The starting design was an antibody Fv modelled against a Vibrio protein of the carboxymuconolactone decarboxylase family. All structures here were computed, and every effect on binding is a judgment from a prediction of the interface, with nothing measured.

Target sequence: MSWKERELATIAALANMNGVNSQLQAHYLIAMKNGVTPTQLKNFIDVMREECGEHIALNAADVLNTVLN

Starting design: VH: QVQLLESGGKLVKPGGSLRLSCAASGFTLSNSVIIWIRQAPGKGLEWISYIDGKIDLTIYADSLMGRFTISRDNAKNSLYLQMNSLRTEDTAVYYCARAELVIFSNNFVYRPIAHWGQGTLVTVSS VL: DIVMTQSPLSLPVTPGEPASISCRSSQSLVFQNGNSRFEWYLQKPGQSPQLLIYLASNRFSGVPDRFSGSGSGTDFTLKISRVEAEDAGVYYCMQLWERPFTFGGGTKVEIK

A model of the two together, with the target as the first chain:
């Protein structure tokens, strides 16, 4: 499993957990610092929508919004 | 102050096309979530689309069936709703609204649909 | 689709009296921290809708404290402790849990 795939898996796990948005925010920042693009994260949010549901994907998007300029 | 102004509503024939505008002032549209909602005369509210400009995410209601498309002009701080293959049931007042990001303790986040424009009337009739 | 069912459809109220509006969703709207992705709106005659309550119970900025929301999951209530003439209009509930995001059919509050 690539480092990027492992980081995305961590982001997905955190997005499905209650009360861990601070950790989710931190892992978005780590992923982007290490070369994951905002477009890749947006596409991954779409995967989460299909696999986990709309309410999970909306939270993931809103937390991503807190870390993007 | 935060404002949204819809424009472009007019009378069109069935099968026609129309582009609506949502002009934003007092905030940056490309960093915001915008919701399109419509209301047929004398009827209730119907959601059309959800647009997060910051992450370039657009969600449409299934009722659009590929007929409606969102585009943006960031230089004009404006969002456009292109409506094609219009039907009489598309007759409505069309609103754009801004969903504010609210951040709670422990970074719990939510987006209430807080600010609504005045609406623009689209009439689809022979 | 999630069906939002409001009752009553019409509610005549004498000024100064309380009012209660209910909304039921066809499935649970609970997401993070026990919160429900649920909002209340008022559309006054000739105006666009305005947000009253978000997350079922949070008053939006500038909304008078006579408005309160309660409920969770599938059953939600909006209460007006003392109705004023300016409260007339159609009240809508909305879910933002799952697309298509859907509104209730509305409750028309009329001042007698």
């Amino acid at each position: 499993m690539s480092w990027k795939e492992r980081e995305l898996a961590t982001i997905a796990a955190l997005a499905n957990m209650n009360g861990v948005n601070s950790q989710l925010q931190a892992h978005y920042l780590i992923a982007m610092k290490n070369g994951v693009t905002p477009t890749q994260l947006k596409n991954f949010i779409d995967v989460m929508r299909e696999e986990c549901g709309e309410h999970i994907a909306l939270n993931a998007a809103d937390v991503l919004n807190t870390v993007l300029n | 102050q935060v404002q949204l102004l819809e424009s472009g509503g007019k009378l069109v024939k069935p099968g026609g096309s129309l582009r609506l505008s949502c002009a934003a002032s007092g905030f940056t549209l490309s960093n915001s979530v915008i919701i399109w909602i419509r209301q047929a005369p004398g009827k209730g509210l119907e959601w059309i689309s959800y647009i997060d400009g910051k992450i370039d995410l657009t969600i449409y209601a299934d009722s659009l069936m590929g007929r409606f498309t969102i585009s943006r002009d960031n230089a004009k701080n404006s969002l456009y709703l292109q409506m094609n293959s219009l039907r009489t049931e598309d007759t409505a007042v069309y609103y754009c609204a801004r969903a504010e990001l609210v951040i709670f303790s422990n970074n719990f986040v939510y987006r209430p649909i807080a600010h609504w424009g005045q609406g623009t009337l689209v009439t689809v009739s022979s | 689709d999630i069906v939002m069912t409001q009752s009553p459809l019409s509610l005549p109220v004498t000024p100064g009296e309380p009012a209660s509006i209910s909304c039921r969703s066809s499935q649970s709207l609970v997401f993070q921290n026990g919160n429900s992705r649920f909002e209340w709106y008022l559309q006054k005659p000739g105006q666009s809708p305005q947000l009253l309550i978000y997350l079922a119970s949070n008053r939006f900025s500038g909304v008078p404290d006579r408005f309160s929301g309660s409920g969770s999951g599938t059953d939600f209530t909006l209460k007006i402790s003392r109705v004023e003439a300016e409260d007339a209009g159609v009240y809508y509930c909305m879910q933002l849990w799952e697309r298509p995001f859907t509104f209730g059919g509305g409750t028309k509050v009329e001042i007698k």

Numbering runs sequentially along each chain. Binder residues are marked heavy or light, and unmarked residues belong to the target.

The Fv lay across the target's C-terminal helices. Heavy Tyr50, light Arg37 and light Phe101 gathered around Leu58, while CDR-H3 covered Asp62 and CDR-H2 reached Asn65 and Leu68. CDR-L3 met Glu50, Glu54 and His55, and CDR-L1 hydrogen-bonded to the loop at Met17 and Asn18. This design was the first incumbent, the best so far against which a mutant was judged.

The first mutant combined heavy N31V with light R99E. Heavy Asn31 in CDR-H1 had only grazed Asn69, while light Arg99 in CDR-L3 had formed salt bridges with Glu50 and Glu54, close to the like-charged Arg49. The computed binding call was a large loss. No reliable pose emerged. Placing a carboxylate beside the glutamates probably turned attraction into repulsion, although the two edits were not separated.

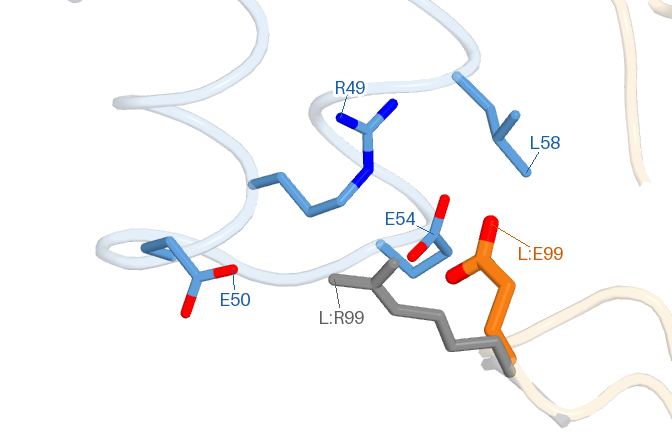
Light R99E is laid onto the earlier design's pose near target Arg49, Glu50, Glu54 and Leu58, with the old side chain gray, the new one orange and target residues blue. These views use one predicted model apiece and draw its polar contacts as dashes; the text counts only contacts that most of the models share.

Next came heavy L57H and light R37Y. Heavy Leu57 in CDR-H2 had rested against Arg49, and light Arg37 in CDR-L1 against His55 and Leu58. With these edits, the binder was predicted to grip far more loosely than the incumbent. Its placement was uncertain. Rigid rings may have fitted poorly where more flexible side chains had been, but either edit could have been responsible.

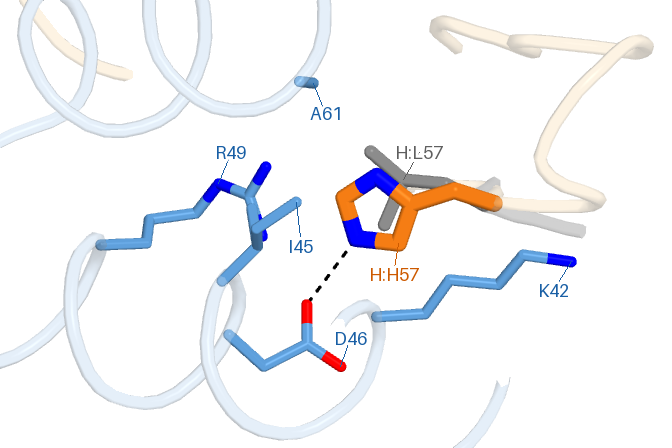
Heavy L57H is shown with target Lys42, Ile45, Asp46, Arg49 and Ala61.

Heavy Y50D and K54R both altered CDR-H2. Heavy Tyr50 had packed against Leu58, and heavy Lys54 had lain along Asn65 and Leu68, hydrogen-bonding to their backbone. The pair made predicted binding much weaker. The model found no convincing arrangement. Arginine preserved the lysine's charge, so the likelier culprit was the aspartate, which replaced aromatic cover for Leu58 with a negative charge on an already acidic face.

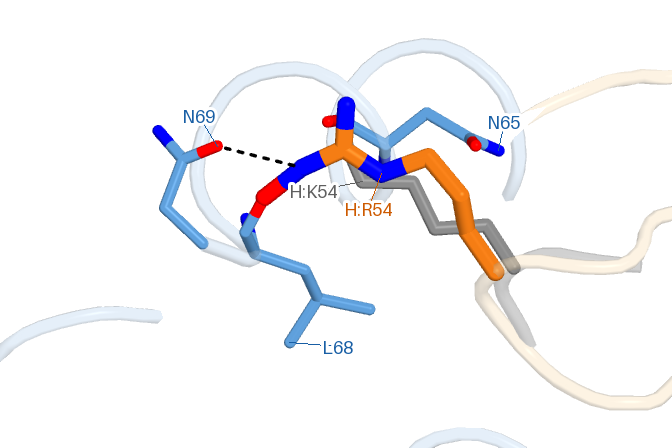
Heavy K54R is shown beside target Asn65, Leu68 and Asn69.

The fourth mutant carried heavy I59T, L101I and F108L with light F101N. Heavy Ile59 in CDR-H2 had touched Arg49. In CDR-H3, heavy Leu101 had leaned on Asp62 and heavy Phe108 had brushed Asn21, while light Phe101 in CDR-L3 had covered Glu54 and Leu58. What these edits produced in the model was far weaker binding. The complex could not be placed with confidence. Losing nonpolar surface at heavy 59 and light 101 was a plausible cause, though no edit was isolated.

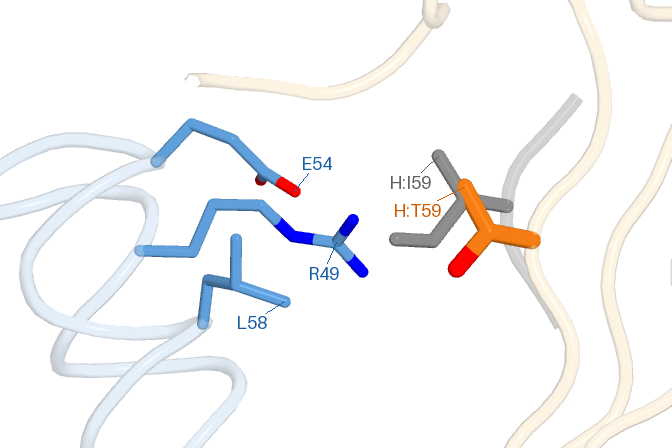
Heavy I59T is shown with target Arg49, Glu54 and Leu58.

Heavy N31I, D52F and R111A were then combined with light L96W. Heavy Asn31 had been marginal to Asn69, as had light Leu96 in CDR-L3 to Leu58. Heavy Asp52 in CDR-H2 had hydrogen-bonded to Asn65 despite the nearby charge of Asp62, and heavy Arg111 in CDR-H3 had bonded to both. The model suggested that the set greatly hindered recognition. No dependable contacts could be read. Stripping polar partners from Asp62 and Asn65 while adding bulky rings may have spoiled both chemistry and fit.

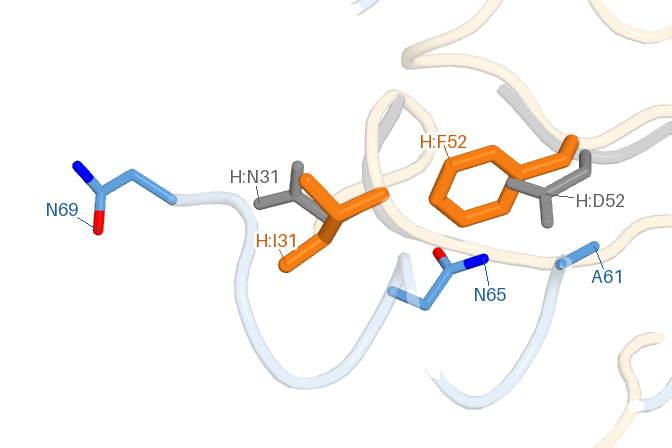
Heavy D52F and N31I are laid onto the earlier design's pose near target Ala61, Asn65 and Asn69.

Heavy N106S stood alone, at a CDR-H3 position where the asparagine had only skimmed Asn21 and Ser22. Predicted affinity showed a large improvement over the incumbent. The serine made equally faint contact, but light Gln32 gained a hydrogen bond to the Gly19 backbone and packing against Asn59. The smaller residue may have let the loops settle differently, since its own contacts did not explain the gain. This mutant became the incumbent.

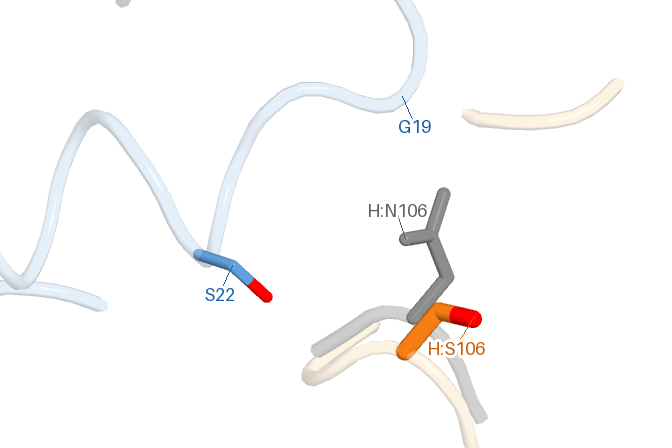
Heavy N106S is shown near target Gly19 and Ser22.

Heavy K54Q replaced the lysine that had packed against Asn65 and Leu68 and bonded to their backbone. The computed binding call was essentially no change. Glutamine kept the packing and exchanged the backbone bonds for a hydrogen bond to Asn69, while heavy Arg111 lost its bond to Asn65. A long polar side chain apparently served here without a positive charge. The edit was not retained at this point.

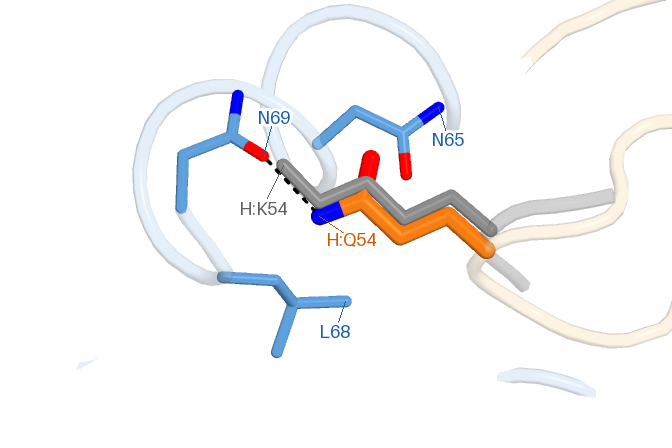
Heavy K54Q is shown with target Asn65, Leu68 and Asn69.

The eighth mutant paired heavy L57A with heavy R111L. In the incumbent, heavy Leu57 rested on Lys42, and heavy Arg111 formed a salt bridge with Asp62 and a hydrogen bond to Asn65. Once both edits were made, the expected grip was far looser. The pose was unresolved. Leucine could offer neither polar interaction, which made the arginine's removal a reasonable suspect, though the alanine could not be cleared.

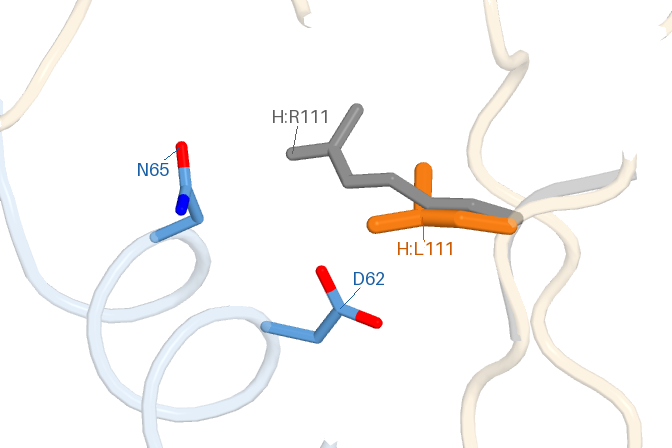
Heavy R111L is laid onto the earlier design's pose beside target Asp62 and Asn65.

Heavy K54Q returned alongside heavy L57T, changing the lysine at Asn65 and Leu68 and the leucine at Lys42. Together they made predicted binding stronger. The glutamine kept the packing and the bond to the Asn65 backbone, while the threonine sat at the fringe of Lys42, Asp46 and Arg49. Heavy Ser106 gained a backbone hydrogen bond to Ser22, heavy Ile55 lost its packing on Ala61, and heavy Arg111 released Asn65. Because K54Q alone had been neutral, the gain pointed to L57T, at least in this pairing. A small polar residue may have suited that charged patch better than leucine. Both edits were carried forward.

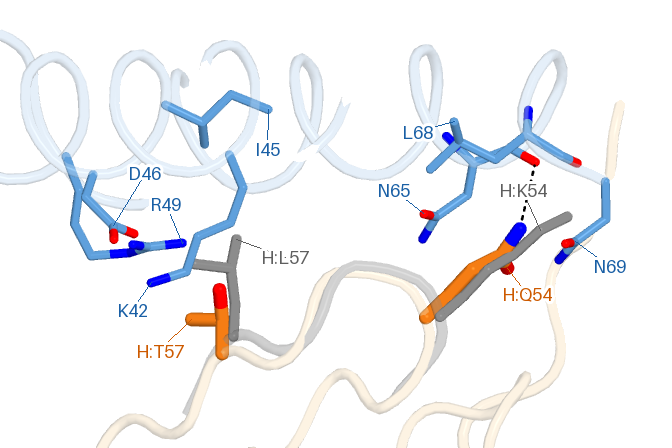
Heavy K54Q and L57T are shown with target Lys42, Asp46, Arg49, Asn65, Leu68 and Asn69.

The next mutant reversed an earlier edit with heavy S106N and added heavy F108L, light N33Q and light W97F. Heavy Ser106 had bonded to Ser22, and heavy Phe108 had grazed Asn21. Light Asn33 in CDR-L1 had made a backbone hydrogen bond to Asn18, and light Trp97 in CDR-L3 had packed on His55, with a bond between their backbones. What the combination produced was tighter modelled binding.

Light Gln33 kept its bond and added packing on Gly19, light Phe97 preserved the hold on His55, and light Glu98 now packed on Gly53 and hydrogen-bonded to His55. Heavy Asn106 had no steady contact and heavy Leu108 remained peripheral. Heavy Gln54 lost Leu68, and heavy Asn107 lost contacts with Asn21 and Gln25. Closer seating of the light chain may have outweighed these losses, but no single edit could be credited. All four entered the incumbent.

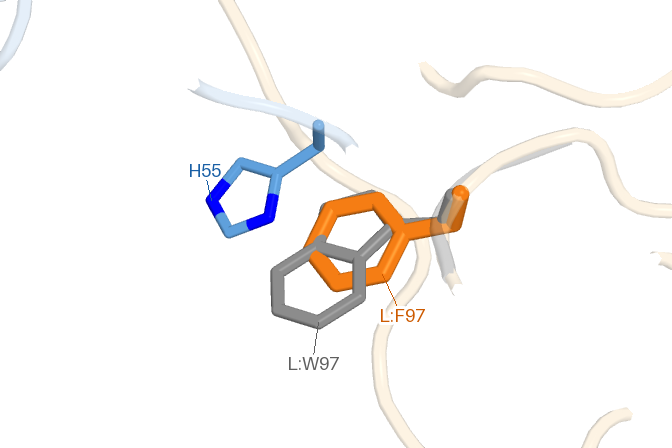
Light W97F is shown against target His55.

Heavy Y110R and R111I were tried with light R37L and L96F. In CDR-H3, heavy Tyr110 had brushed Asp62 and heavy Arg111 had paired with its charge. Light Arg37 had packed on Leu58, which light Leu96 scarcely reached. The model suggested that these edits severely hindered recognition. It gave no trustworthy pose. An arginine one position earlier apparently did not make up for those removed, and the added ring may have crowded Leu58.

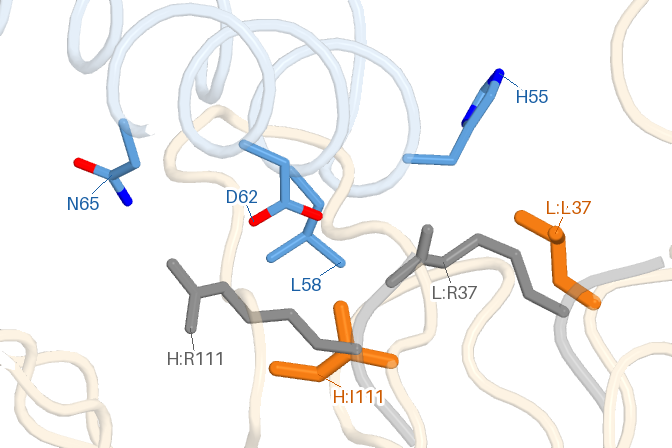
Heavy R111I and light R37L are laid onto the earlier design's pose near target His55, Leu58, Asp62 and Asn65.

Heavy L101Q changed only the leucine resting on Asp62. Predicted affinity showed no real departure from the incumbent. The glutamine lightly touched Asp62, Asn65 and Thr66, heavy Val109 gained packing on Thr66, and heavy Arg111 lost its salt bridge. The new packing may have offset the losses, and the salt bridge itself seemed dispensable in this setting. The leucine stayed.

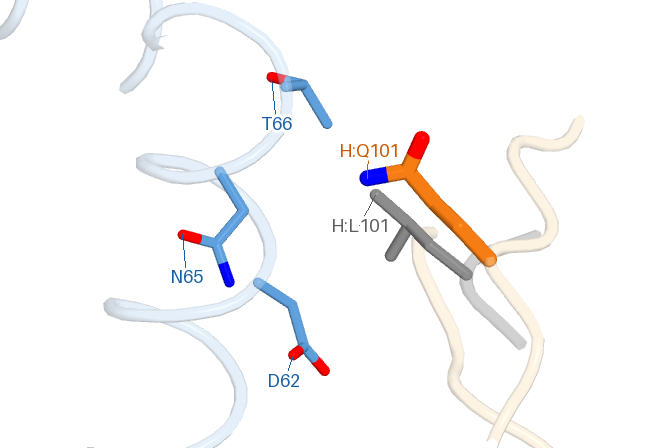
Heavy L101Q is shown with target Asp62, Asn65 and Thr66.

Another mutant joined heavy Y110R to light R37K, F97L and R99S. Heavy Tyr110 had skimmed Asp62, light Arg37 had touched Leu58, and light Phe97 had held His55. Light Arg99 had packed on Arg49 and bridged to Glu50 and Glu54. The computed binding call was a large loss. The binder's position was left in doubt. Giving up both the ring at His55 and the charge at the glutamates probably undermined CDR-L3, though the other edits may have contributed.

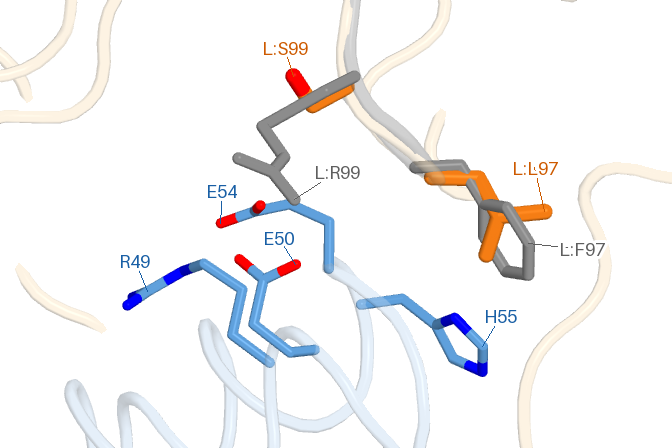
Light R99S and F97L are laid onto the earlier design's pose near target Arg49, Glu50, Glu54 and His55.

Heavy Y50W enlarged the ring that had packed against Leu58. With this edit, the binder was expected to grip about as tightly as the incumbent. Tryptophan made the same contact, suggesting that either aromatic residue covered the leucine adequately. The tyrosine was kept.

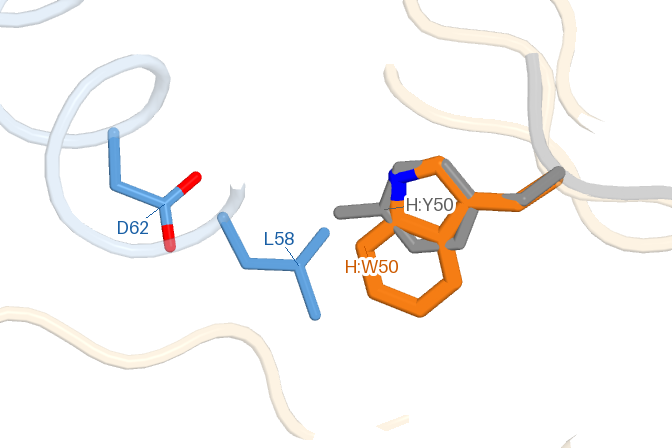
Heavy Y50W is shown beside target Leu58 and Asp62.

Heavy D52N, V109I and R111Q were combined with light F97D. Heavy Asp52 had bonded to Asn65, heavy Val109 and heavy Arg111 had packed on Asp62, the latter with a salt bridge, and light Phe97 had covered His55. These edits made predicted binding far weaker. No credible pose was found. Any relief from removing the acid near Asp62 was perhaps overwhelmed by losing the arginine and replacing a ring with aspartate.

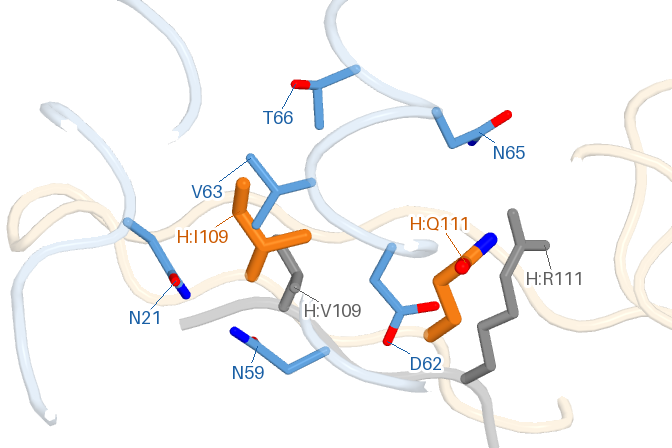
Heavy V109I and R111Q are shown with target Asn21, Asn59, Asp62, Val63, Asn65 and Thr66.

The best design overall was the tenth mutant, which had a confidently modelled interface and was predicted to bind far better than the start. It carried heavy K54Q, L57T and F108L with light N33Q and W97F, and heavy 106 had returned to asparagine.

Final design: VH: QVQLLESGGKLVKPGGSLRLSCAASGFTLSNSVIIWIRQAPGKGLEWISYIDGQIDTTIYADSLMGRFTISRDNAKNSLYLQMNSLRTEDTAVYYCARAELVIFSNNLVYRPIAHWGQGTLVTVSS VL: DIVMTQSPLSLPVTPGEPASISCRSSQSLVFQQGNSRFEWYLQKPGQSPQLLIYLASNRFSGVPDRFSGSGSGTDFTLKISRVEAEDAGVYYCMQLFERPFTFGGGTKVEIK

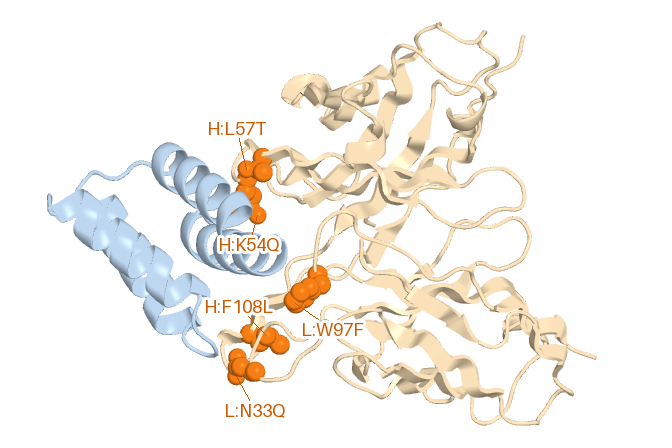
The whole final complex is shown with the target pale blue, the binder pale orange and side chains that differ from the start as orange spheres.

For this target, the predictions favored aromatic cover on Leu58 and His55: tyrosine or tryptophan at heavy 50, phenylalanine at light 101, and phenylalanine or tryptophan at light 97. They favored arginine at light 99 for Glu50 and Glu54, at heavy 111 for Asp62, and at light 37 beside Leu58. Every mutant that replaced one of these arginines fared far worse, although each also carried other edits.

Around that core, the preferred side chains were polar: aspartate at heavy 52 and glutamine or lysine at heavy 54 for Asn65, threonine at heavy 57 near Lys42, Asp46 and Arg49, and glutamines at light 32 and 33 for the loop from Met17 to Gly19. The predictions argued against putting acids in place of the central rings or light Arg99, shrinking those rings to nonaromatic residues, or replacing several core contacts at once.